# Substitutions in an antibody Fv against a DUF4180 domain-containing protein

The target was a DUF4180 domain-containing protein from Paracoccaceae.

Target sequence: MKSTVYLVVEPIQIIASDLAMNVQEYDPSAKVLIALTLKEGSEILESHAAVRLAFVHADPSAFAGSILARALSNRGAQVIFTGDAAERKDSGIFVLQRPFSAQTTAAALQRAEMSERA

Starting Fv, numbered sequentially along each chain: VH: QVQLQESGPGLVKPSETLSLTCTVSGYSIGPVQNWGWIRQPPGKGLEWIGSIFGSGSANYNPSLKTRVTISVDTSKNQFSLKLSSVTAADTAVYYCARIAGLYDEETGRFFFTVDIWGQGTMVTVSS VL: QSALTQPPSASGSPGQSVTISCTGTSSDIRSLDYVSWYQQHPGKAPKLMIYEASRRLSGVPDRFSGSKSGNTASLTVSGLQAEDEADYYCSSTTSSDNIVFGGGTKLTVL

This is the structural model for those sequences.
């Protein structure tokens, strides 16, 4: 079975690991890639053709201009912001606020999936 | 591309146990995923039966709770419904479903919606 | 007791708008901000159309819209088409984490 690939961009390693663990509780077959920066995230994607969704700890404006944003967009990947970004219903921005739990991570993933299902 | 398929006998005798299985394809059942059963008597509305998380934690409609058991088998990627001591009133189309949990940051509460429906299977309770 | 009340029927002519209400009548309902709407054609399974009171599921035409005011959630179908003739159900979450459905509304396109 081919695993679904997720990306976590989070500068704090223990937080990134906790989030990756929560993703695997949601999708037991998930492969979760971890990057500490937007730049590292884009470099990791050079060796991964498919990514379903990325959690990104960044300001949405800074992310929008990044190489990573373009790489994710080219793959059709969804983005959930985990920083201080406010969720805006009319802008389509998805947010997952602290503290993260398996349940709140699952809810964020489901919300993103529901908005993108054909 | 998640798909749900109900299976089980279409005819059950009164006082016996109604038993249905839902097979999930295109998606692996994880411990925090919520899976449910809904029924609809002919010509009538929808009635919630209950749900189960992949971890095995179940929640039942209080009006059916004494007769209902929902279970999950992650090794087969299936979940099931048993309804004991059936009568003609239990005749309905039975749907299995995926239940989405939506988190409200302001209240810290979860709210549930029926995200994906199976196609339904008719179960008739008759001698 | 039923926690969600819907009118049993609604009707409109092609091209018109029709609004179906879903009224919470019990303190057992956690919030109408999380009402869902389902469409069911005869002989078919229901399908989710609207969640969180106003969010359309991907692939649902934008002529379907949801709103909430006070104790009432509303589904509005604008630019009514023959294929919109169906039963429509609302749902919400109870204080015991169960789902409750409204009684359903049969929408007829005249």
């Amino acid at each position: 079975m081919k695993s679904t690939v997720y990306l976590v961009v989070e500068p704090i390693q223990i937080i990134a690991s906790d989030l990756a663990m929560n993703v695997q509780e949601y999708d037991p077959s998930a492969k979760v890639l971890i990057a500490l920066t937007l730049k590292e995230g884009s470099e990791i994607l050079e060796s991964h053709a498919a990514v379903r969704l990325a959690f990104v700890h960044a300001d949405p404006s800074a992310f929008a201009g990044s190489i990573l944003a373009r790489a994710l967009s080219n793959r059709g990947a969804q983005v959930i912001f985990t920083g201080d970004a406010a969720e805006r219903k009319d802008s389509g921005i998805f947010v997952l606020q602290r503290p993260f739990s398996a349940q709140t991570t699952a809810a964020a993933l489901q919300r993103a999936e529901m908005s993108e299902r054909a | 591309q998640v798909q749900l398929q109900e299976s089980g006998p279409g005819l059950v005798k009164p006082s016996e146990t109604l038993s249905l299985t839902c097979t999930v394809s295109g998606y692996s059942i994880g411990p925090v995923q919520n899976w449910g059963w809904i029924r609809q008597p002919p010509g009538k509305g929808l009635e919630w039966i209950g749900s189960i998380f992949g971890s095995g934690s179940a929640n039942y409609n209080p009006s059916l709770k004494t007769r209902v058991t929902i279970s999950v088998d992650t090794s087969k990627n299936q979940f099931s419904l048993k309804l004991s001591s059936v009568t003609a009133a239990d005749t309905a189309v039975y749907y299995c479903a995926r239940i989405a949990g939506l988190y409200d940051e302001e209240t810290g509460r979860f709210f549930f919606t029926v995200d994906i429906w199976g196609q339904g299977t008719m179960v008739t309770v008759s001698s | 007791q039923s926690a969600l009340t819907q009118p049993p029927s609604a009707s409109g002519s092609p091209g018109q708008s029709v609004t179906i209400s879903c009224t919470g009548t019990s303190s057992d309902i956690r919030s109408l901000d999380y009402v869902s709407w389902y469409q069911q054609h005869p002989g078919k399974a229901p399908k989710l159309m609207i969640y969180e009171a106003s969010r359309r599921l991907s692939g649902v035409p934008d002529r379907f819209s949801g709103s909430k005011s006070g104790n009432t959630a509303s589904l509005t179908v604008s630019g009514l088409q023959a294929e919109d003739e169906a039963d429509y159900y609302c749902s919400s979450t109870t204080s015991s984490d169960n789902i409750v459905f409204g009684g359903g509304t049969k929408l007829t396109v005249l």

All structures and binding effects described here were predicted by computation, not measured.

## Round 1: VH Val32→Tyr / VL Tyr34→His

With these substitutions, predicted association was disfavored relative to the starting design. In CDR-H1, Val32 had rested against target Tyr26, Ala102 and Ala106. The bulkier tyrosine kept Ala102 but traded the others for Glu25 and Gln103, perhaps fitting less well. VL position 34 remained marginal, and the pair was dropped.

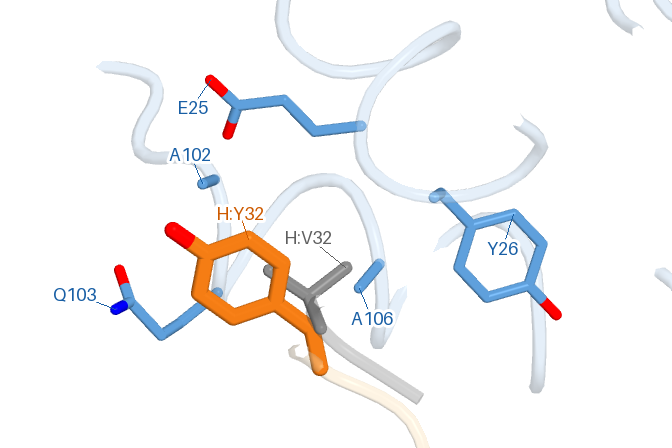
VH Val32→Tyr, with the old side chain gray, the new one orange and target residues, including Tyr26, Ala102 and Ala106, blue. These views use one predicted model apiece and draw its polar contacts as dashes; a bond that most other predictions lack is treated as absent in the text.

## Round 2: VH Tyr103→Leu / VL Arg55→Tyr

This variant was modelled as a weaker binder. In CDR-H3, leucine preserved the tyrosine's contact with target Thr104 and its backbone hydrogen bond to Arg111. VL position 55 lost a faint contact with target Lys89, and VH Glu105 left target Gln97. These small differences did not clearly explain the decline.

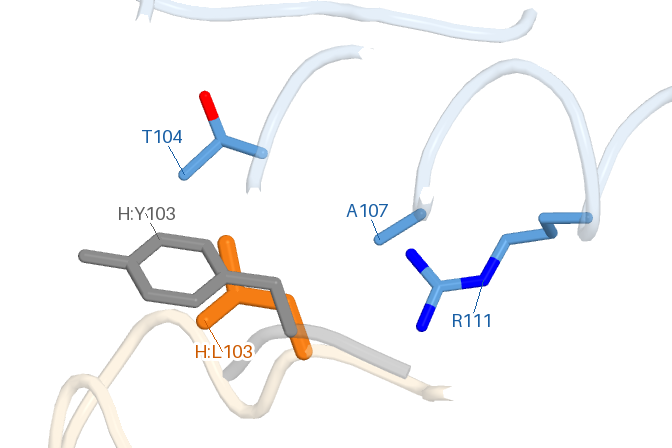
VH Tyr103→Leu beside target Thr104, Ala107 and Arg111.

## Round 3: VH Ala100→His / VH Phe110→Ser

Under these CDR-H3 substitutions, predicted affinity fell sharply. Ala100 had grazed target Gln110 and Met114, while Phe110 had lain against Gln103 and Thr104. The variant could not be placed reliably, so losing the ring was only one possible cause.

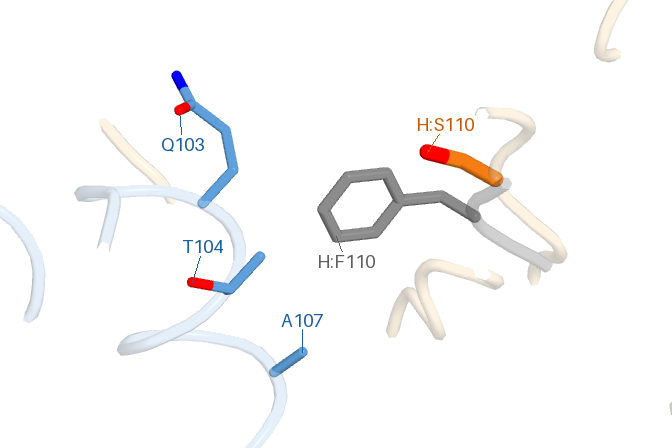
VH Phe110→Ser, overlaid on the earlier design's pose, near target Gln103, Thr104 and Ala107.

## Round 4: VH Phe110→Tyr

This single substitution greatly underperformed the running best in predicted binding. Its binding geometry was also uncertain. Since tyrosine adds only a hydroxyl, the site by target Gln103 and Thr104 may have lacked room or a hydrogen-bond partner for it.

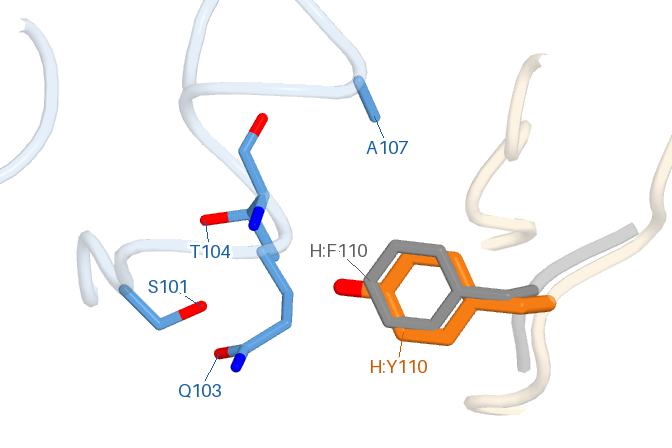
VH Phe110→Tyr, overlaid on the earlier design's pose, near target Gln103, Thr104 and Ala107.

## Round 5: VH Ile29→Trp / VH Leu102→Gln

For this pair, computed association was less favorable than for the running best. Ile29 in CDR-H1 had brushed target Pro28, and Leu102 in CDR-H3 had lightly touched Ala107, Arg111 and Met114. No dependable model of the new contacts emerged.

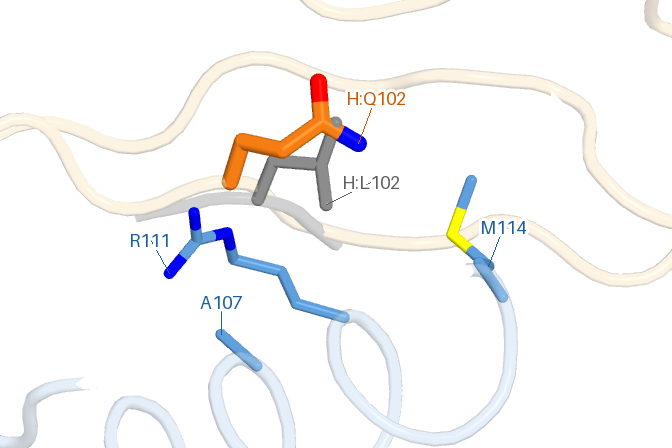
VH Leu102→Gln with target Ala107, Arg111 and Met114.

## Round 6: VH Leu102→Gln

Carrying this substitution alone, the Fv again appeared weaker in the model. Of the leucine's three light contacts, glutamine kept only target Met114. New contacts from VH Ala100 and VH Asp115 did not compensate. A polar amide probably suited this partly hydrophobic stretch of helix less well than leucine.

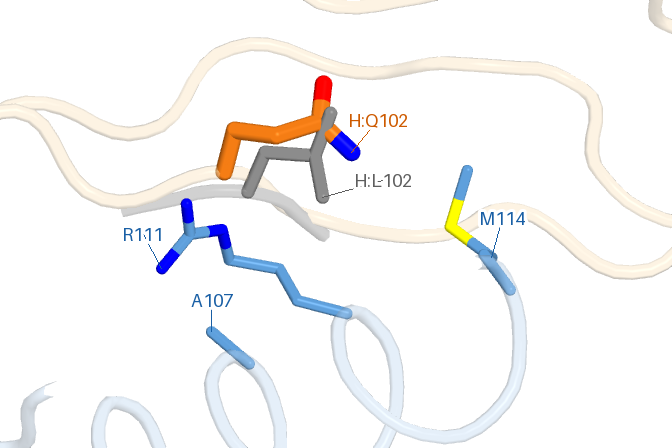
VH Leu102→Gln alone, near target Ala107, Arg111 and Met114.

## Round 7: VL Ser58→Tyr

Predicted affinity was essentially unmoved by this CDR-L2 substitution. Tyrosine retained the backbone hydrogen bond with target Met114 and contacts with Glu116 and Arg117. It reached Ala118 but lost serine's hydrogen bond to the Arg117 backbone, plausibly an even trade. Serine was kept.

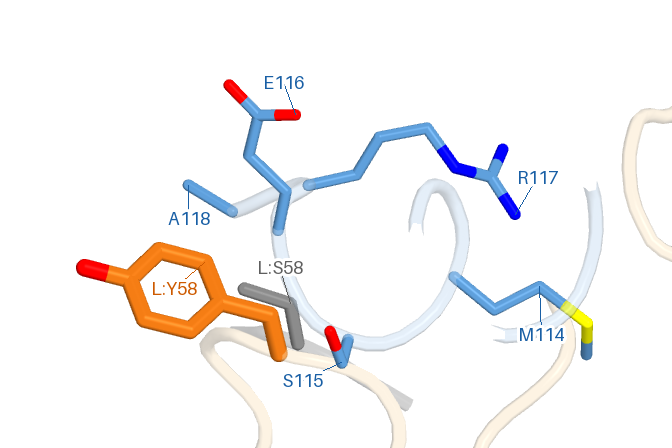
VL Ser58→Tyr along target residues Met114 to Ala118.

## Round 8: VH Ser28→Leu / VL Leu57→Val

This pair roughly matched the running best in computed binding. In CDR-H1, leucine turned a glancing contact with target Pro28 into packing against Met1 and Pro28. In CDR-L2, the shorter valine loosened the hold on target Met114. Gain and loss may have cancelled, and neither substitution was retained.

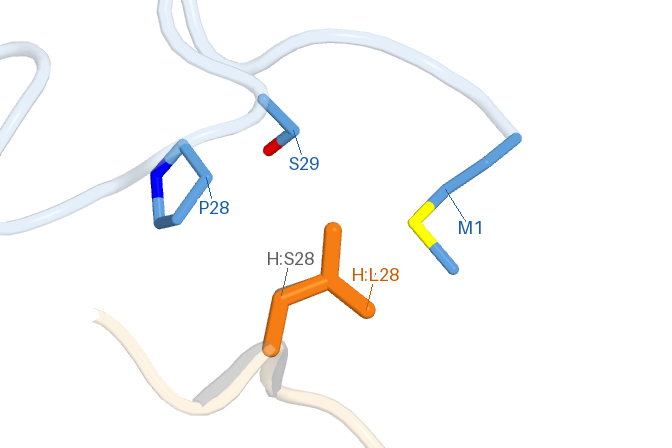
VH Ser28→Leu near target Met1, Pro28 and Ser29.

## Round 9: VH Tyr27→Trp

With this CDR-H1 substitution, predicted association was favored over the running best. The tyrosine had only skimmed target Tyr26, whereas tryptophan settled against both Tyr26 and Asp27. Its larger ring likely covered more of this helix-to-loop junction. The variant became the running best.

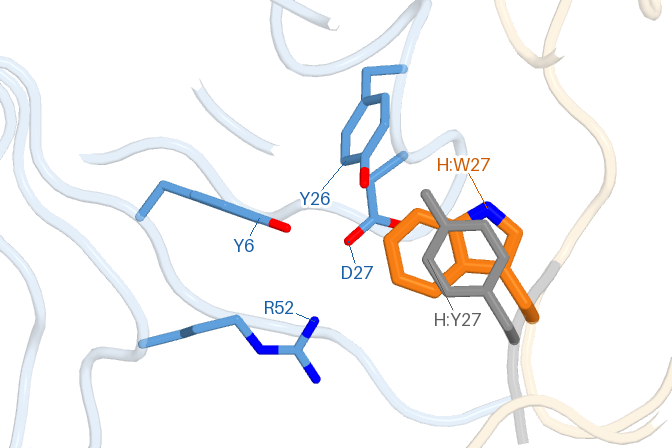
VH Tyr27→Trp near target Tyr26 and Asp27.

## Round 10: VH Gly101→Phe

This CDR-H3 variant was modelled as a much stronger binder. Glycine had offered only a backbone hydrogen bond to target Gln110. Phenylalanine kept it and laid a ring across Gln103, Ala106, Ala107 and Gln110, where the small alanines presumably left room on the helix face. VH Val32 gave up target Tyr26 but gained a backbone hydrogen bond with Glu25. Phe101 was carried forward with Trp27.

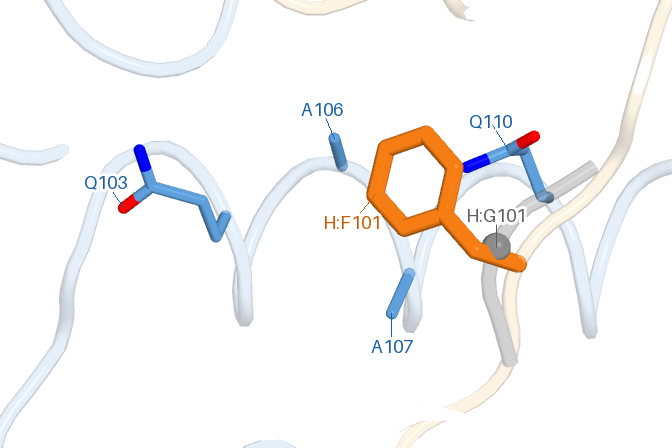
VH Gly101→Phe with target Gln103, Ala106, Ala107 and Gln110.

## Round 11: VH Trp27→Tyr / VH Phe110→Leu

Under these substitutions, computed affinity dropped steeply. Position 27 exchanged its packing and its hydrogen bond to target Asp27 for one hydrogen bond to Tyr26. Leu110 merely grazed target Gln103, where phenylalanine had covered Gln103, Thr104 and Ala107. Backbone hydrogen bonds to target Glu25 and Arg111 also disappeared. Both smaller side chains could have contributed.

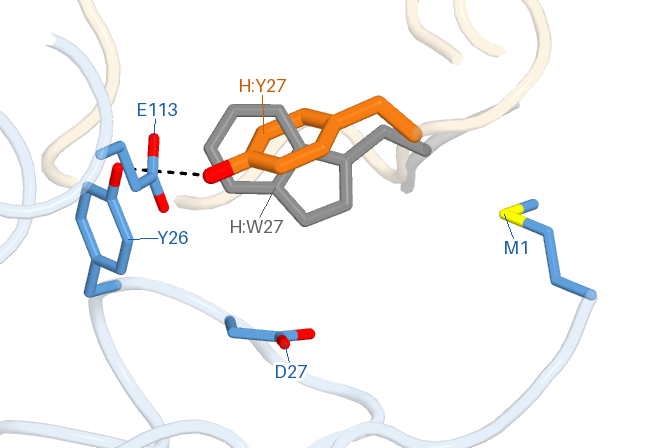
VH Trp27→Tyr near target Tyr26 and Asp27.

## Round 12: VH Ala100→Tyr / VH Thr113→Gln

This CDR-H3 pair fell short of the running best in predicted binding. Tyr100 kept alanine's contact with target Met114, reached Gln110 and hydrogen-bonded to Glu113, while VH Gln113 met Met114 more fully than threonine had. VH Ser28 lost target Pro28, but the mostly richer contacts left the result unexplained.

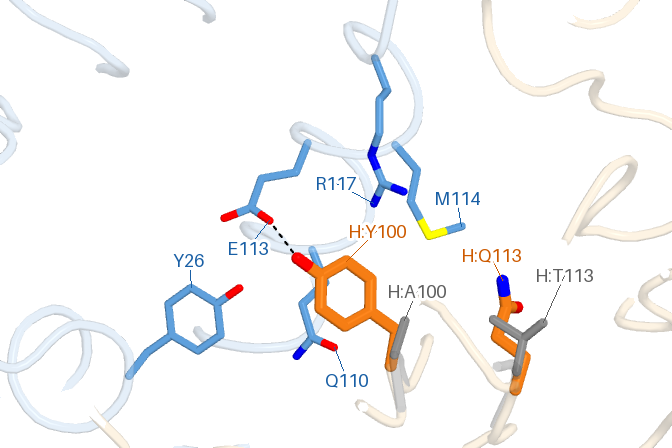
VH Ala100→Tyr / VH Thr113→Gln near target Gln110, Glu113 and Met114.

## Round 13: VH Pro31→Ser / VH Val32→Trp

For this CDR-H1 pair, predicted association was strongly disfavored. Ser31 replaced proline's packing against target Glu25 with a backbone hydrogen bond. Trp32 touched the same target residues as valine, Glu25, Ala102 and Gln103, but its hydrogen bond to Glu25 no longer joined the two backbones. Lost proline rigidity or added bulk may have unsettled the loop.

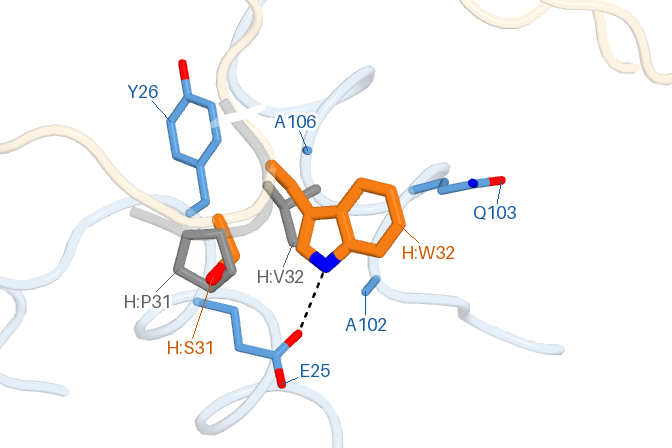
VH Pro31→Ser / VH Val32→Trp near target Glu25, Ala102 and Gln103.

## Round 14: VH Tyr103→Asp / VL Ser58→Gly

This variant emerged from modelling as a stronger binder and became the running best. Asp103 gave up target Thr104 but kept the backbone hydrogen bond to Arg111 and added a salt bridge with it. Gly58 shed serine's contacts with target Arg117 and Ala118 and bonded to the Met114 backbone, while VL Leu57 reached Arg117. The charge pairing was an attractive explanation, though neither substitution was tested alone.

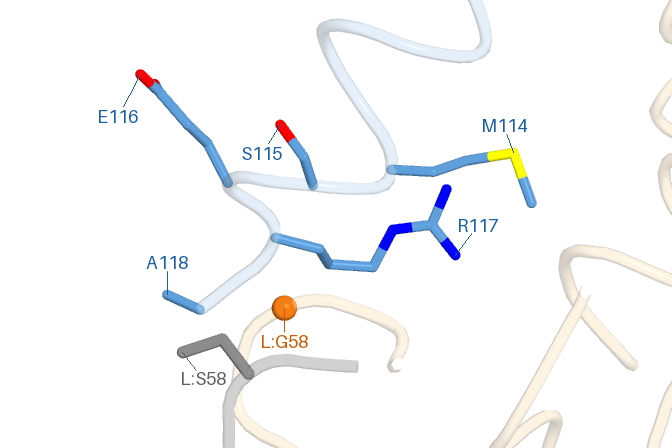
VL Ser58→Gly along target residues Met114 to Ala118.

## Round 15: VH Phe110→Tyr

In this background, the substitution lowered predicted affinity sharply. Phenylalanine's packing against target Gln103 and Thr104 gave way to no stable contact, and CDR-H1 lost hydrogen bonds to target Glu25 and Asp27. As in round 4, the hydroxyl seemed poorly accommodated, so phenylalanine stayed.

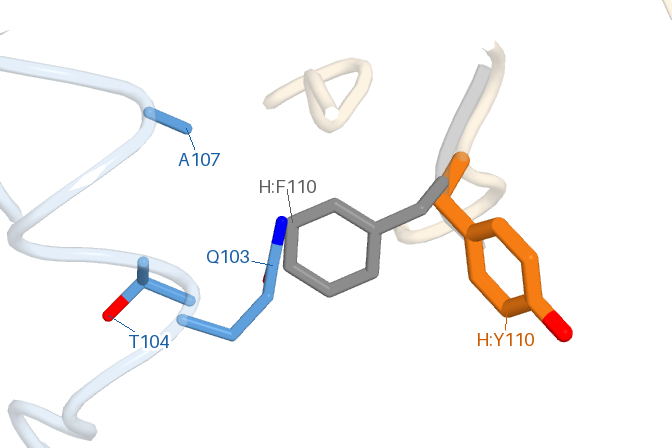
VH Phe110→Tyr with target Gln103, Thr104 and Ala107.

## The final design

The best design came from round 14 and carried VH Tyr27→Trp / VH Gly101→Phe / VH Tyr103→Asp / VL Ser58→Gly. It was predicted to bind far better than the start, with a confidently modelled interface.

Final sequence: VH: QVQLQESGPGLVKPSETLSLTCTVSGWSIGPVQNWGWIRQPPGKGLEWIGSIFGSGSANYNPSLKTRVTISVDTSKNQFSLKLSSVTAADTAVYYCARIAFLDDEETGRFFFTVDIWGQGTMVTVSS VL: QSALTQPPSASGSPGQSVTISCTGTSSDIRSLDYVSWYQQHPGKAPKLMIYEASRRLGGVPDRFSGSKSGNTASLTVSGLQAEDEADYYCSSTTSSDNIVFGGGTKLTVL

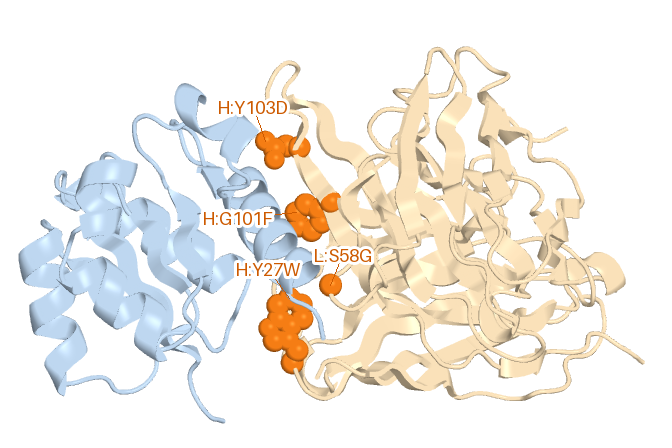
The whole final complex, with the target pale blue, the binder pale orange and side chains differing from the start as orange spheres.

## What this target wants from a binder

The predictions favored hydrophobic CDR-H3 side chains along the target helix from Gln103 to Met114: VH Phe101 over Ala106 and Gln110, VH Leu102 by Ala107 and Arg111, and VH Phe110 against Gln103 and Thr104. In CDR-H1, they favored a large aromatic, VH Trp27, at target Tyr26 and Asp27, and retention of the compact VH Pro31 and Val32 by Glu25.

Complementary charges completed the modelled interface. VH Asp103 and VL Glu52 paired with target Arg111, VH Arg98 with Glu113, and VH Asp115 with Arg117. VL Tyr51 and Leu57 covered target Met114, whose backbone bonded to VL position 58 whether that was serine, tyrosine or glycine.

The predictions argued most directly against tyrosine at VH 110 and glutamine at VH 102. Smaller residues at VH 110 and aromatics at VH 32 or 100 also fared poorly, though only in paired substitutions. Added bulk seemed most useful where it filled open space while preserving backbone hydrogen bonds.